The target is RelE, the toxin of an addiction module from Acidobacteriota. Its site is largely helical, with helices from near both ends of the chain joined by part of a strand and a few loop residues.

Target sequence: MSAVISYTSVYEKRVGKILRHEEQEAMELHVADNPERHPLVPGTGGVRKARWGRRGKGKRAGVRVIYFYRSTADVVYFLDIYAKSEKEDLTPADKQELKELVNRLRGIQ

Starting antibody Fv: VH: EVKLVESEGGLVQPGSSMKFSCTASGFDLFIYLMAWVRQVPGKGLEWVANIFPIFSRKDYLDSLKSRFIISRDNAKNILYLQMSSLKSEDTATYYCARGGEKTALGYWGQGTTLTVSS VL: DIVMTQSQKFMSTSVGDRVSVTCKASQNVYNYLAWYQQKPGQSPKALIYSISNRLSGVPDRFTGSGSGTDFTLTINNVQSEDLAYFCQQGYGDPYTFGGGTKLEIK

Computed backbone of the complex, before any changes:
Amino acid sequence: MSAVISYTSVYEKRVGKILRHEEQEAMELHVADNPERHPLVPGTGGVRKARWGRRGKGKRAGVRVIYFYRSTADVVYFLDIYAKSEKEDLTPADKQELKELVNRLRGIQ
Amino acid sequence: EVKLVESEGGLVQPGSSMKFSCTASGFDLFIYLMAWVRQVPGKGLEWVANIFPIFSRKDYLDSLKSRFIISRDNAKNILYLQMSSLKSEDTATYYCARGGEKTALGYWGQGTTLTVSS
Amino acid sequence: DIVMTQSQKFMSTSVGDRVSVTCKASQNVYNYLAWYQQKPGQSPKALIYSISNRLSGVPDRFTGSGSGTDFTLTINNVQSEDLAYFCQQGYGDPYTFGGGTKLEIK
């Protein structure tokens, strides 16, 4: 069974600007089917970054999906999504904020 | 149950500063978009400021961003609005609200009134 | 900032009528459009998100429609209360409200 999906308001605001509804569903199911497939982001306490190719765009480039999988609860938290062209890499400050968020998400029972 | 309770309002003179707090219960405010919205008596709603869960991103109504600061205390689950250089046109009821359905504000506090009068 | 215009500030109507409240955005806001109801002395209540989706507990006499820059809230079977309705866009930064439309029940 796929993991339970939860969203942040950042993700909810941005995903509809970047992915069509059907493509969003496909991407979210792909992540939830195997949440540990994608690389960890160092320094974030467990955040992962998945790459997703948009329809009609470059093959493997275009979209980055930031999420946290809480294995003890089998929940995927979609944290953010952005086009590669709008953001290069997570800064050290970004990573620290993500680490704080992850710590709080681990504290939810 | 999701609950938002604004701090008590007040009467202040022009040029004064004031800080509202909004205590959240039933959810962790850190993971949601949180907003302040105000309403001048008999008038429409005006978006004041919002803060996003990550990257500490804040947006303000352009006319207010030099004088108003939104912030939060994640440990206490409290949202703040710091207001400085207050003017009579800042007289309004201020609402704390939480985003939830896309960009809509699904949960609102009861409102708190600021009166700025000489 | 994105300007949301509700061109009719007041609308006269009667209980049981069908009323359409309109809202125009100064630029494309895609589906980031919500509607709110406010009763006198109360906090606003969200009715509709993403143009046409009702929030839980909202009666089906409220329907939202439109696209891009032009949006409509349709209210069937108007009730006997003096109510205000606001649109809100969530595409730009900051989010903004329309000026509001008050129904005057005769």
């Amino acid at each position: 069974m796929s993991a339970v999906i939860s969203y942040t308001s950042v993700y909810e605001k941005r995903v509809g600007k970047i992915l069509r509804h059907e493509e969003q569903e496909a991407m979210e199911l792909h992540v939830a089917d195997n949440p540990e497939r994608h690389p960890l982001v160092p320094g974030t306490g467990g955040v992962r970054k998945a790459r997703w190719g948009r329809r009609g765009k470059g093959k493997r480039a275009g979209v980055r999906v930031i999420y946290f999988y809480r294995s003890t609860a089998d929940v995927v938290y979609f944290l953010d999504i952005y086009a590669k062209s709008e953001k290069e890499d997570l800064t050290p400050a970004d990573k620290q904020e993500l680490k704080e968020l992850v710590n709080r998400l681990r504290g939810i029972q | 149950e999701v609950k938002l309770v604004e701090s008590e309002g007040g009467l202040v003179q022009p040029g004064s500063s004031m800080k509202f707090s909004c205590t959240a219960s039933g959810f962790d405010l850190f993971i949601y978009l949180m907003a302040w919205v105000r309403q001048v008596p008999g008038k429409g709603l005006e978006w004041v400021a919002n803060i996003f869960p990550i990257f500490s991103r804040k947006d303000y109504l352009d006319s207010l961003k030099s004088r108003f600061i939104i912030s939060r205390d994640n440990a206490k689950n409290i949202l703040y609005l710091q207001m400085s250089s207050l003017k009579s046109e800042d007289t309004a009821t201020y609402y704390c609200a939480r985003g939830g359905e896309k960009t809509a504000l699904g949960y609102w506090g009861q409102g708190t009134t600021l009166t700025v009068s000489s | 900032d994105i300007v949301m215009t509700q061109s009719q500030k007041f609308m006269s109507t009667s209980v049981g009528d069908r009323v359409s409240v309109t809202c125009k955005a100064s630029q494309n806001v895609y589906n980031y459009l919500a509607w709110y109801q406010q009763k006198p002395g109360q906090s606003p209540k969200a009715l509709i998100y993403s143009i046409s989706n009702r929030l839980s507990g909202v009666p089906d006499r409220f329907t939202g429609s439109g696209s891009g820059t032009d949006f409509t809230l349709t209210i069937n079977n108007v009730q006997s209360e003096d109510l205000a309705y606001f649109c809100q866009q969530g595409y730009g930064d900051p989010y903004t409200f329309g000026g509001g439309t008050k129904l005057e029940i005769k």

Numbering runs sequentially along each chain. Antibody residues are marked heavy or light, and all others are the target's. Every structure and every effect on binding described here is computed rather than measured.

The first trial combines heavy I54L and F55Y in CDR-H2. Heavy Ile54 rests against Val10, Leu79, Leu98 and Leu101, and heavy Phe55 against Asp80, Asp94 and Leu98. The pair is predicted to strengthen binding and becomes the running best. The leucine trades Leu79 for Glu97 but keeps its other hydrophobic partners, while the tyrosine hydrogen-bonds to Asp80. A hydroxyl plausibly suits this acidic spot, although neither substitution is tested alone.

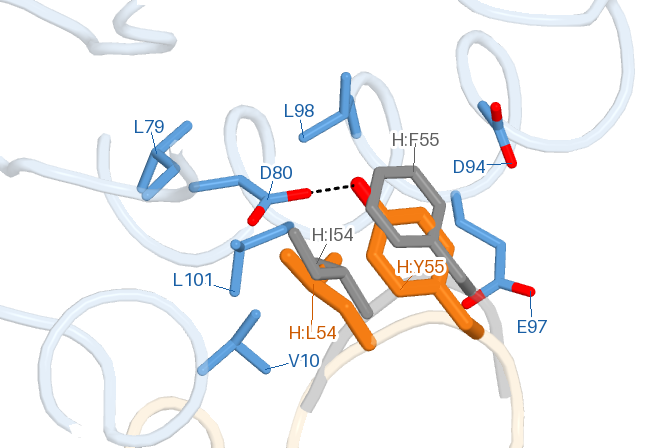
Heavy I54L and F55Y near Val10, Asp80, Leu98 and Leu101, with old side chains gray, new ones orange and target residues blue. These views use one predicted model apiece and draw its polar contacts as dashes; a bond that most other predictions lack is treated as absent in the text.

The second trial makes heavy G100I and K102S in CDR-H3, where the glycine grazes Ser9 and Glu12, and the lysine Glu12, Val15 and Gln24. Predicted binding is weaker. The serine lies against Glu12, but the isoleucine finds no lasting partner. Backbone hydrogen bonds from heavy Ile31 and heavy Leu33 to Ser9 disappear, which may account for the loss.

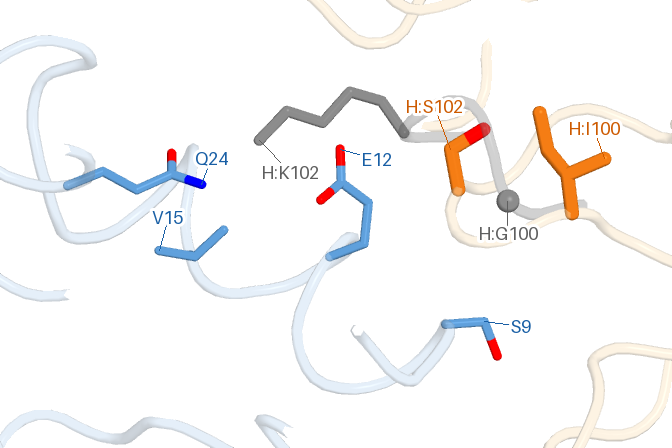
Heavy G100I and K102S with Ser9, Glu12, Val15 and Gln24.

Heavy Y32A and T103D follow, replacing a tyrosine that brushes Ser9 and a threonine that leans on Lys13. They are predicted to destabilize the complex greatly. No reliable pose emerges, so contacts cannot explain the result, but an acid placed at a position next to a lysine evidently guarantees nothing.

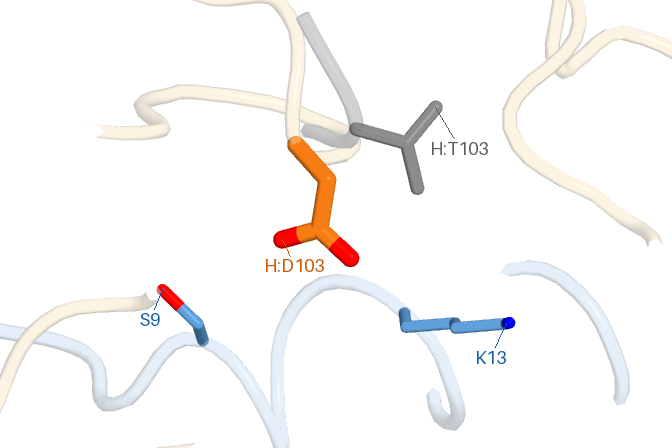
Heavy T103D with Ser9 and Lys13, overlaid on the earlier design's pose.

The fourth trial pairs heavy L33F with G100M. The leucine's backbone hydrogen-bonds to Ser9, and the glycine lies at the fringe of Ser9 and Glu12. The result is a predicted loss. The phenylalanine meets Ser9 without that bond, heavy Ile31 loses its own bond to Ser9, and the methionine only skims Glu12. The added bulk may disturb the backbone's approach to the serine.

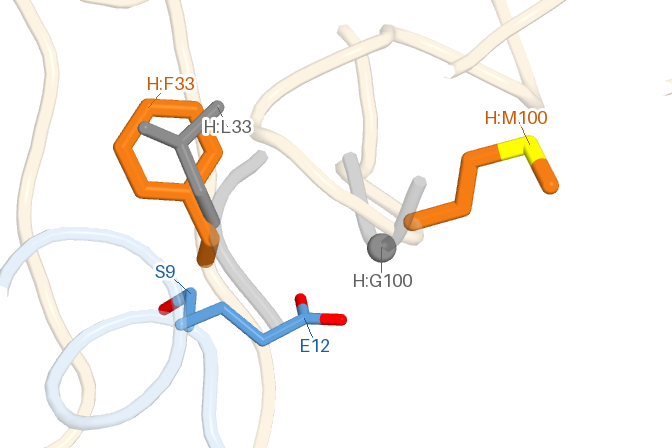
Heavy L33F and G100M with Ser9 and Glu12.

Next come heavy F30G and E101S. The phenylalanine covers Leu101, Arg104, Leu105 and Ile108, while the glutamate just reaches Glu12. Predicted binding is stronger, and both substitutions enter the running best. The glycine makes little contact, but heavy Asp28 now settles against Arg104, and heavy Ile31 against Leu101 and Arg104. These neighbors may compensate for the ring, and the serine may relieve repulsion from Glu12.

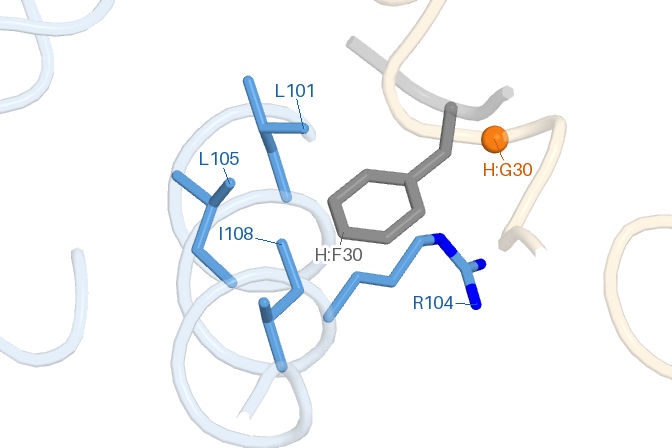
Heavy F30G with Leu101, Arg104, Leu105 and Ile108.

The sixth trial makes heavy R57Y alone, replacing an arginine that sits close to the like charges of Lys13 and Arg14. Predicted binding is essentially unchanged, and the running best stands. The tyrosine hydrogen-bonds to Arg14, but heavy Ser56 lets go of Glu97, perhaps cancelling the benefit of removing the positive charge.

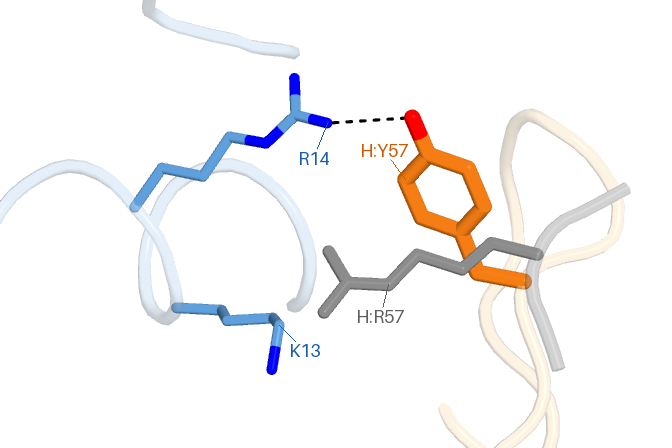
Heavy R57Y with Lys13 and Arg14.

Heavy R57Y is then combined with F52S, which removes a ring lying against Ser9, Val10 and Lys13. Again there is no clear predicted change. The serine scarcely reaches Val10, and heavy Pro53 and heavy Leu54 lose touch with it. The tyrosine again bonds to Arg14, and heavy Asp59 gains a salt bridge to Lys13, so polar contacts may offset the lost packing.

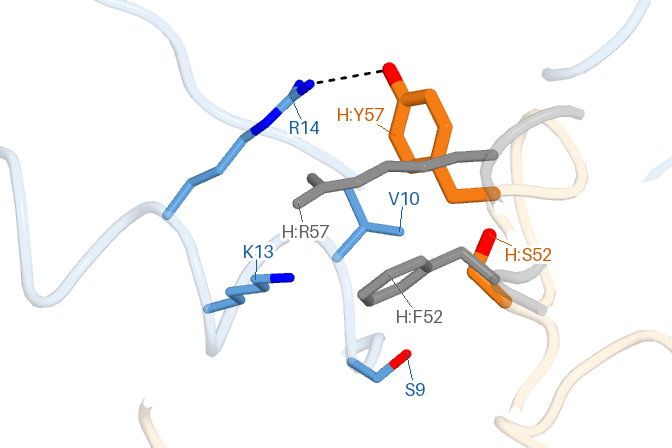
Heavy F52S and R57Y with Ser9, Val10, Lys13 and Arg14.

The eighth trial joins heavy L33P to light Y32F. The leucine touches Ser9, and the tyrosine hydrogen-bonds to the backbone of Glu12, Lys13 and Gly16. A large predicted loss follows. The phenylalanine rests on Glu12 and Lys13 but has no hydroxyl to make those bonds. The proline still meets Ser9, yet heavy Phe52 and heavy Pro53 come away from Val10. Either the missing hydroxyl or a proline-constrained backbone could be responsible.

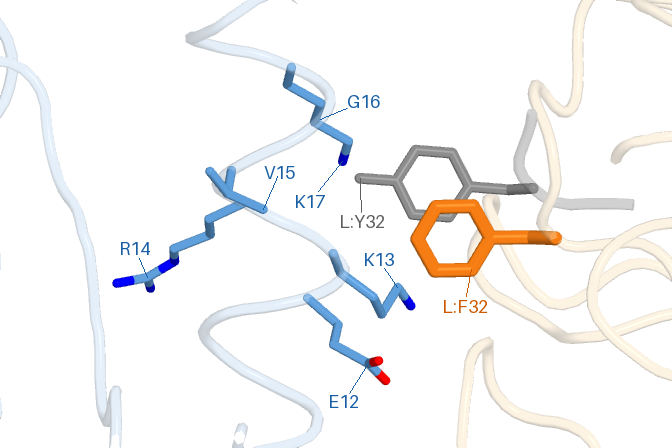
Light Y32F with the stretch from Glu12 to Lys17.

Heavy G30V and L54K alter a glycine with faint contact to Leu101 and Arg104, and a leucine nestled among Val10, Glu97, Leu98 and Leu101. Together they are predicted to weaken binding sharply. The variant has no dependable pose to inspect. Burying a charge in a mostly hydrophobic patch is a likely cause, though the valine may contribute.

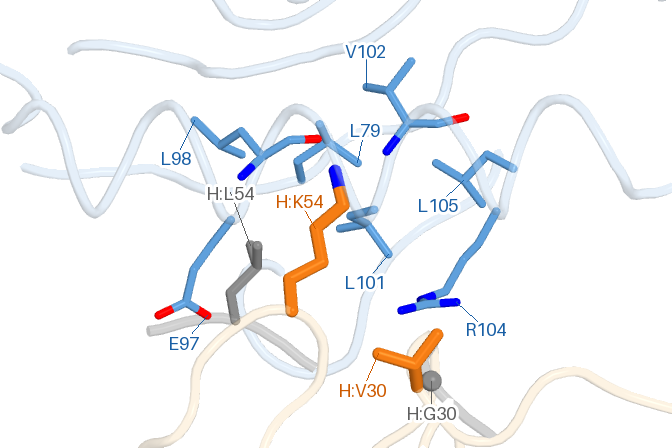
Heavy G30V and L54K near Glu97, Leu98, Leu101 and Arg104, overlaid on the earlier design's pose.

The tenth trial makes heavy R57E, at the arginine facing Lys13 and Arg14. This single substitution is predicted to stabilize the complex and is carried forward. The glutamate forms salt bridges with both residues, and heavy Asp59 also pairs with Lys13. Turning repulsion into attraction appears to outweigh some lost light-chain contacts with Lys13, and would explain why the neutral tyrosine achieves less.

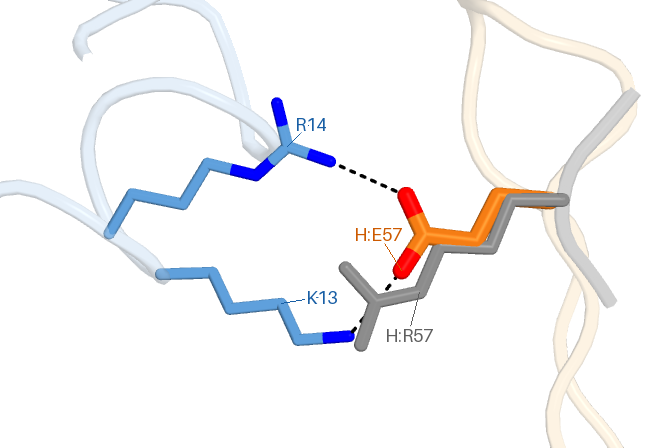
Heavy R57E with Lys13 and Arg14.

Heavy F52Y and S101P change the ring against Ser9, Val10 and Lys13, and the serine at the edge of Glu12. Predicted binding is weaker. The tyrosine keeps Val10 and hydrogen-bonds to Lys13 but gives up Ser9, while the proline remains peripheral. The new bond apparently does not repay the cost of the pair.

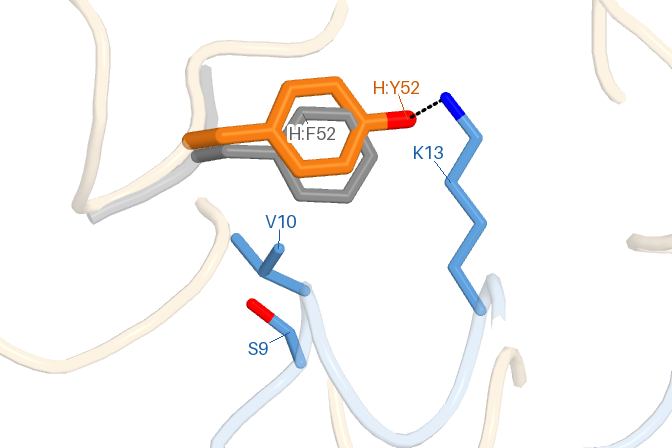
Heavy F52Y with Ser9, Val10 and Lys13.

The twelfth trial replaces the same two residues through heavy F52L and S101N. These are predicted to destabilize the complex. The leucine holds Val10 and Lys13 but not Ser9, and the asparagine hardly engages Glu12. Thinner packing is a possible reason, but the two effects cannot be separated.

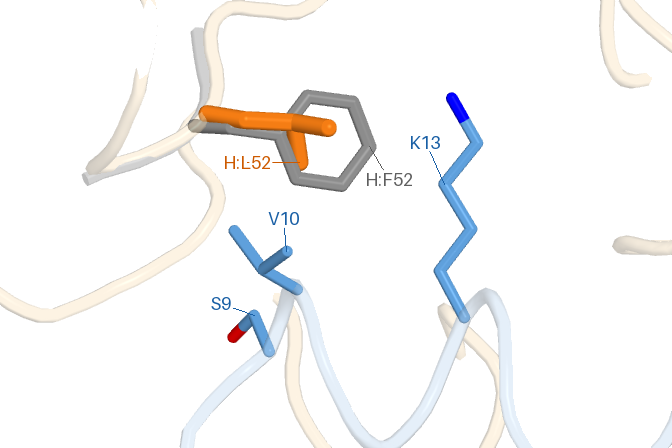
Heavy F52L with Ser9, Val10 and Lys13.

Heavy F52Y is next made alone, adding only a hydroxyl to the ring that meets Ser9, Val10 and Lys13. It is predicted to weaken binding. The ring again leaves Ser9 and this time makes no hydrogen bond, although heavy Leu33 regains its backbone bond to Ser9. The hydroxyl may be awkward to accommodate on so long a side chain.

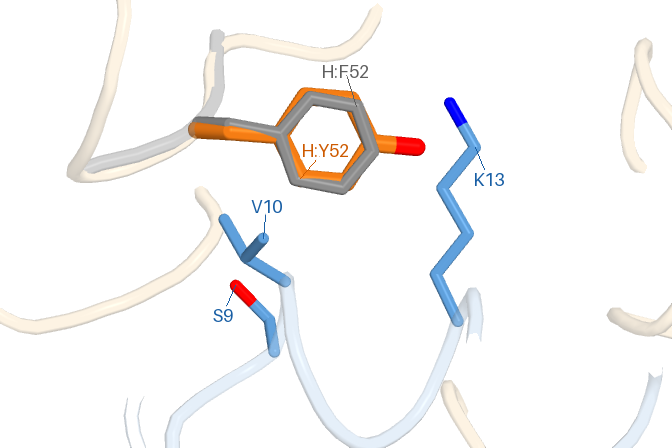
Heavy F52Y as a single substitution, with Ser9, Val10 and Lys13.

The fourteenth trial combines heavy Y55D with light Y95H. The heavy-chain tyrosine bonds to Asp80 and lies against Asp94, whereas the light-chain one only brushes Lys13. Predicted binding is far weaker. The antibody adopts a different pose, with the aspartate beside Thr8 and bonded to Ser9, and the histidine lacking a steady partner. Repulsion from Asp80 and Asp94 probably disfavors the original arrangement.

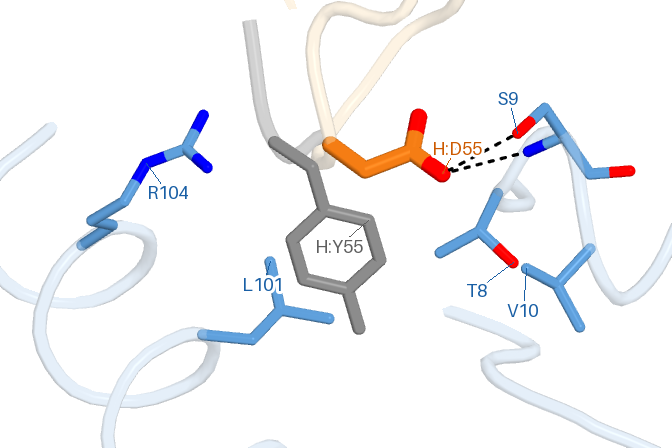
Heavy Y55D with Thr8, Ser9, Val10, Leu101 and Arg104, the earlier binder overlaid on the new pose.

Heavy E57Q and light Y91W replace the glutamate paired with Lys13 and Arg14, and a tyrosine that rests on Lys17 and bonds to it through its backbone. The predicted effect is neutral, so neither is adopted. The glutamine loses the salt bridges, while the tryptophan keeps Lys17 and extends to Gly16. A loss and a gain may be cancelling.

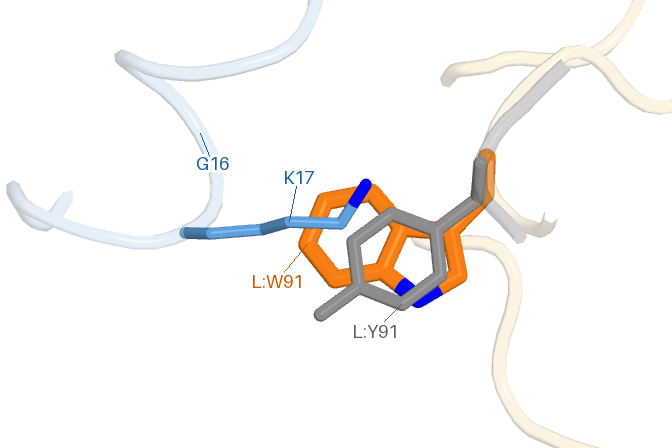
Light Y91W with Gly16 and Lys17.

The sixteenth trial couples light Y91W, at the tyrosine on Lys17, with heavy G100F, at the glycine skirting Glu12. This brings a predicted gain and a new running best. The tryptophan again spans Gly16 and Lys17, now with heavy Glu57 retained. The phenylalanine has no steady target contact, but heavy Ser101 gains a hydrogen bond to Glu12. Broader packing by the tryptophan and an indirect effect on CDR-H3 are both plausible.

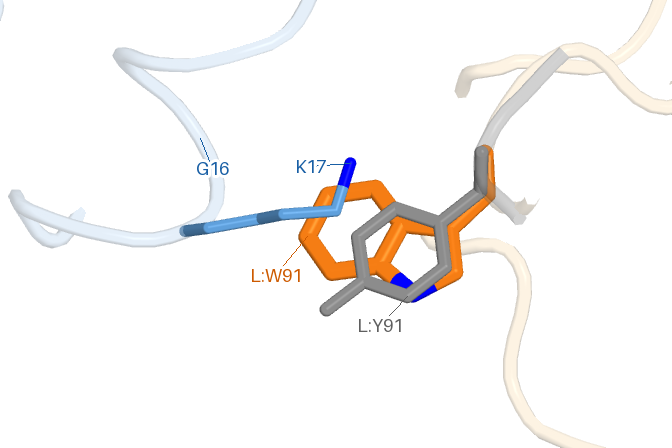
Light Y91W with Gly16 and Lys17, in the variant carrying heavy G100F.

Heavy F52L and D59S remove the ring against Ser9, Val10 and Lys13, and an aspartate salt-bridged to Lys13. Predicted binding stays about level, and the running best is kept. The leucine retains only Val10, and the serine has no lasting contact. The contacts do not explain why these losses cost so little.

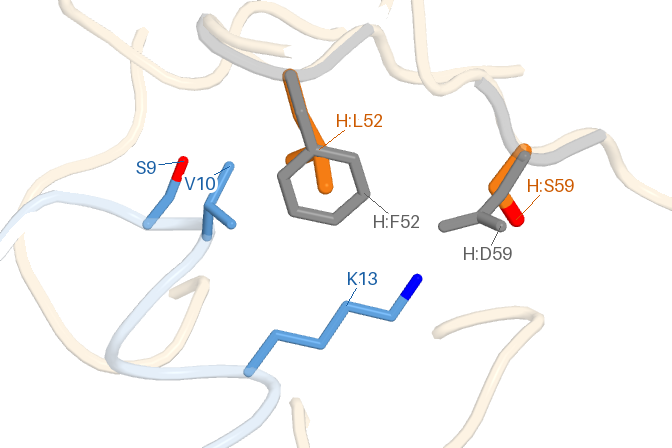
Heavy F52L and D59S with Ser9, Val10 and Lys13.

The best design overall is that of the sixteenth trial, carrying heavy F30G, I54L, F55Y, R57E, G100F and E101S with light Y91W. Its interface is modelled with confidence, and its predicted binding is far stronger than that of the starting antibody.

Final sequence: VH: EVKLVESEGGLVQPGSSMKFSCTASGFDLGIYLMAWVRQVPGKGLEWVANIFPLYSEKDYLDSLKSRFIISRDNAKNILYLQMSSLKSEDTATYYCARGFSKTALGYWGQGTTLTVSS VL: DIVMTQSQKFMSTSVGDRVSVTCKASQNVYNYLAWYQQKPGQSPKALIYSISNRLSGVPDRFTGSGSGTDFTLTINNVQSEDLAYFCQQGWGDPYTFGGGTKLEIK

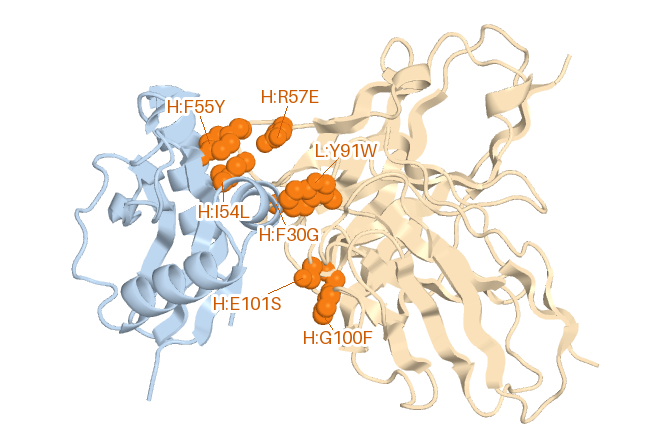
The final complex, with the target pale blue, the binder pale orange and side chains that differ from the start as orange spheres.

Against this target, the predictions favor a CDR-H2 matched to the surface beneath it: an aliphatic side chain at heavy 54 for Val10, Leu98 and Leu101, a tyrosine at heavy 55 for Asp80, and an acid at heavy 57 for Lys13 and Arg14. The acid has the most direct support, since it is tested alone. At heavy 52, phenylalanine is preferred to tyrosine, although smaller residues are tolerated in some combinations.

Around this core, the favored design places tryptophan at light 91 over Gly16 and Lys17, and uses light Tyr32 and heavy Ser101 to hydrogen-bond with Glu12. Heavy Asp28 pairs with Arg104 and light Asp93 with Lys13, though neither is varied, and heavy 30 needs no large side chain. The predictions argue against a positive charge at heavy 57. From paired substitutions, and so less surely, they also discourage lysine at heavy 54, an acid at heavy 55, proline or phenylalanine at heavy 33, and removal of the hydroxyl at light 32.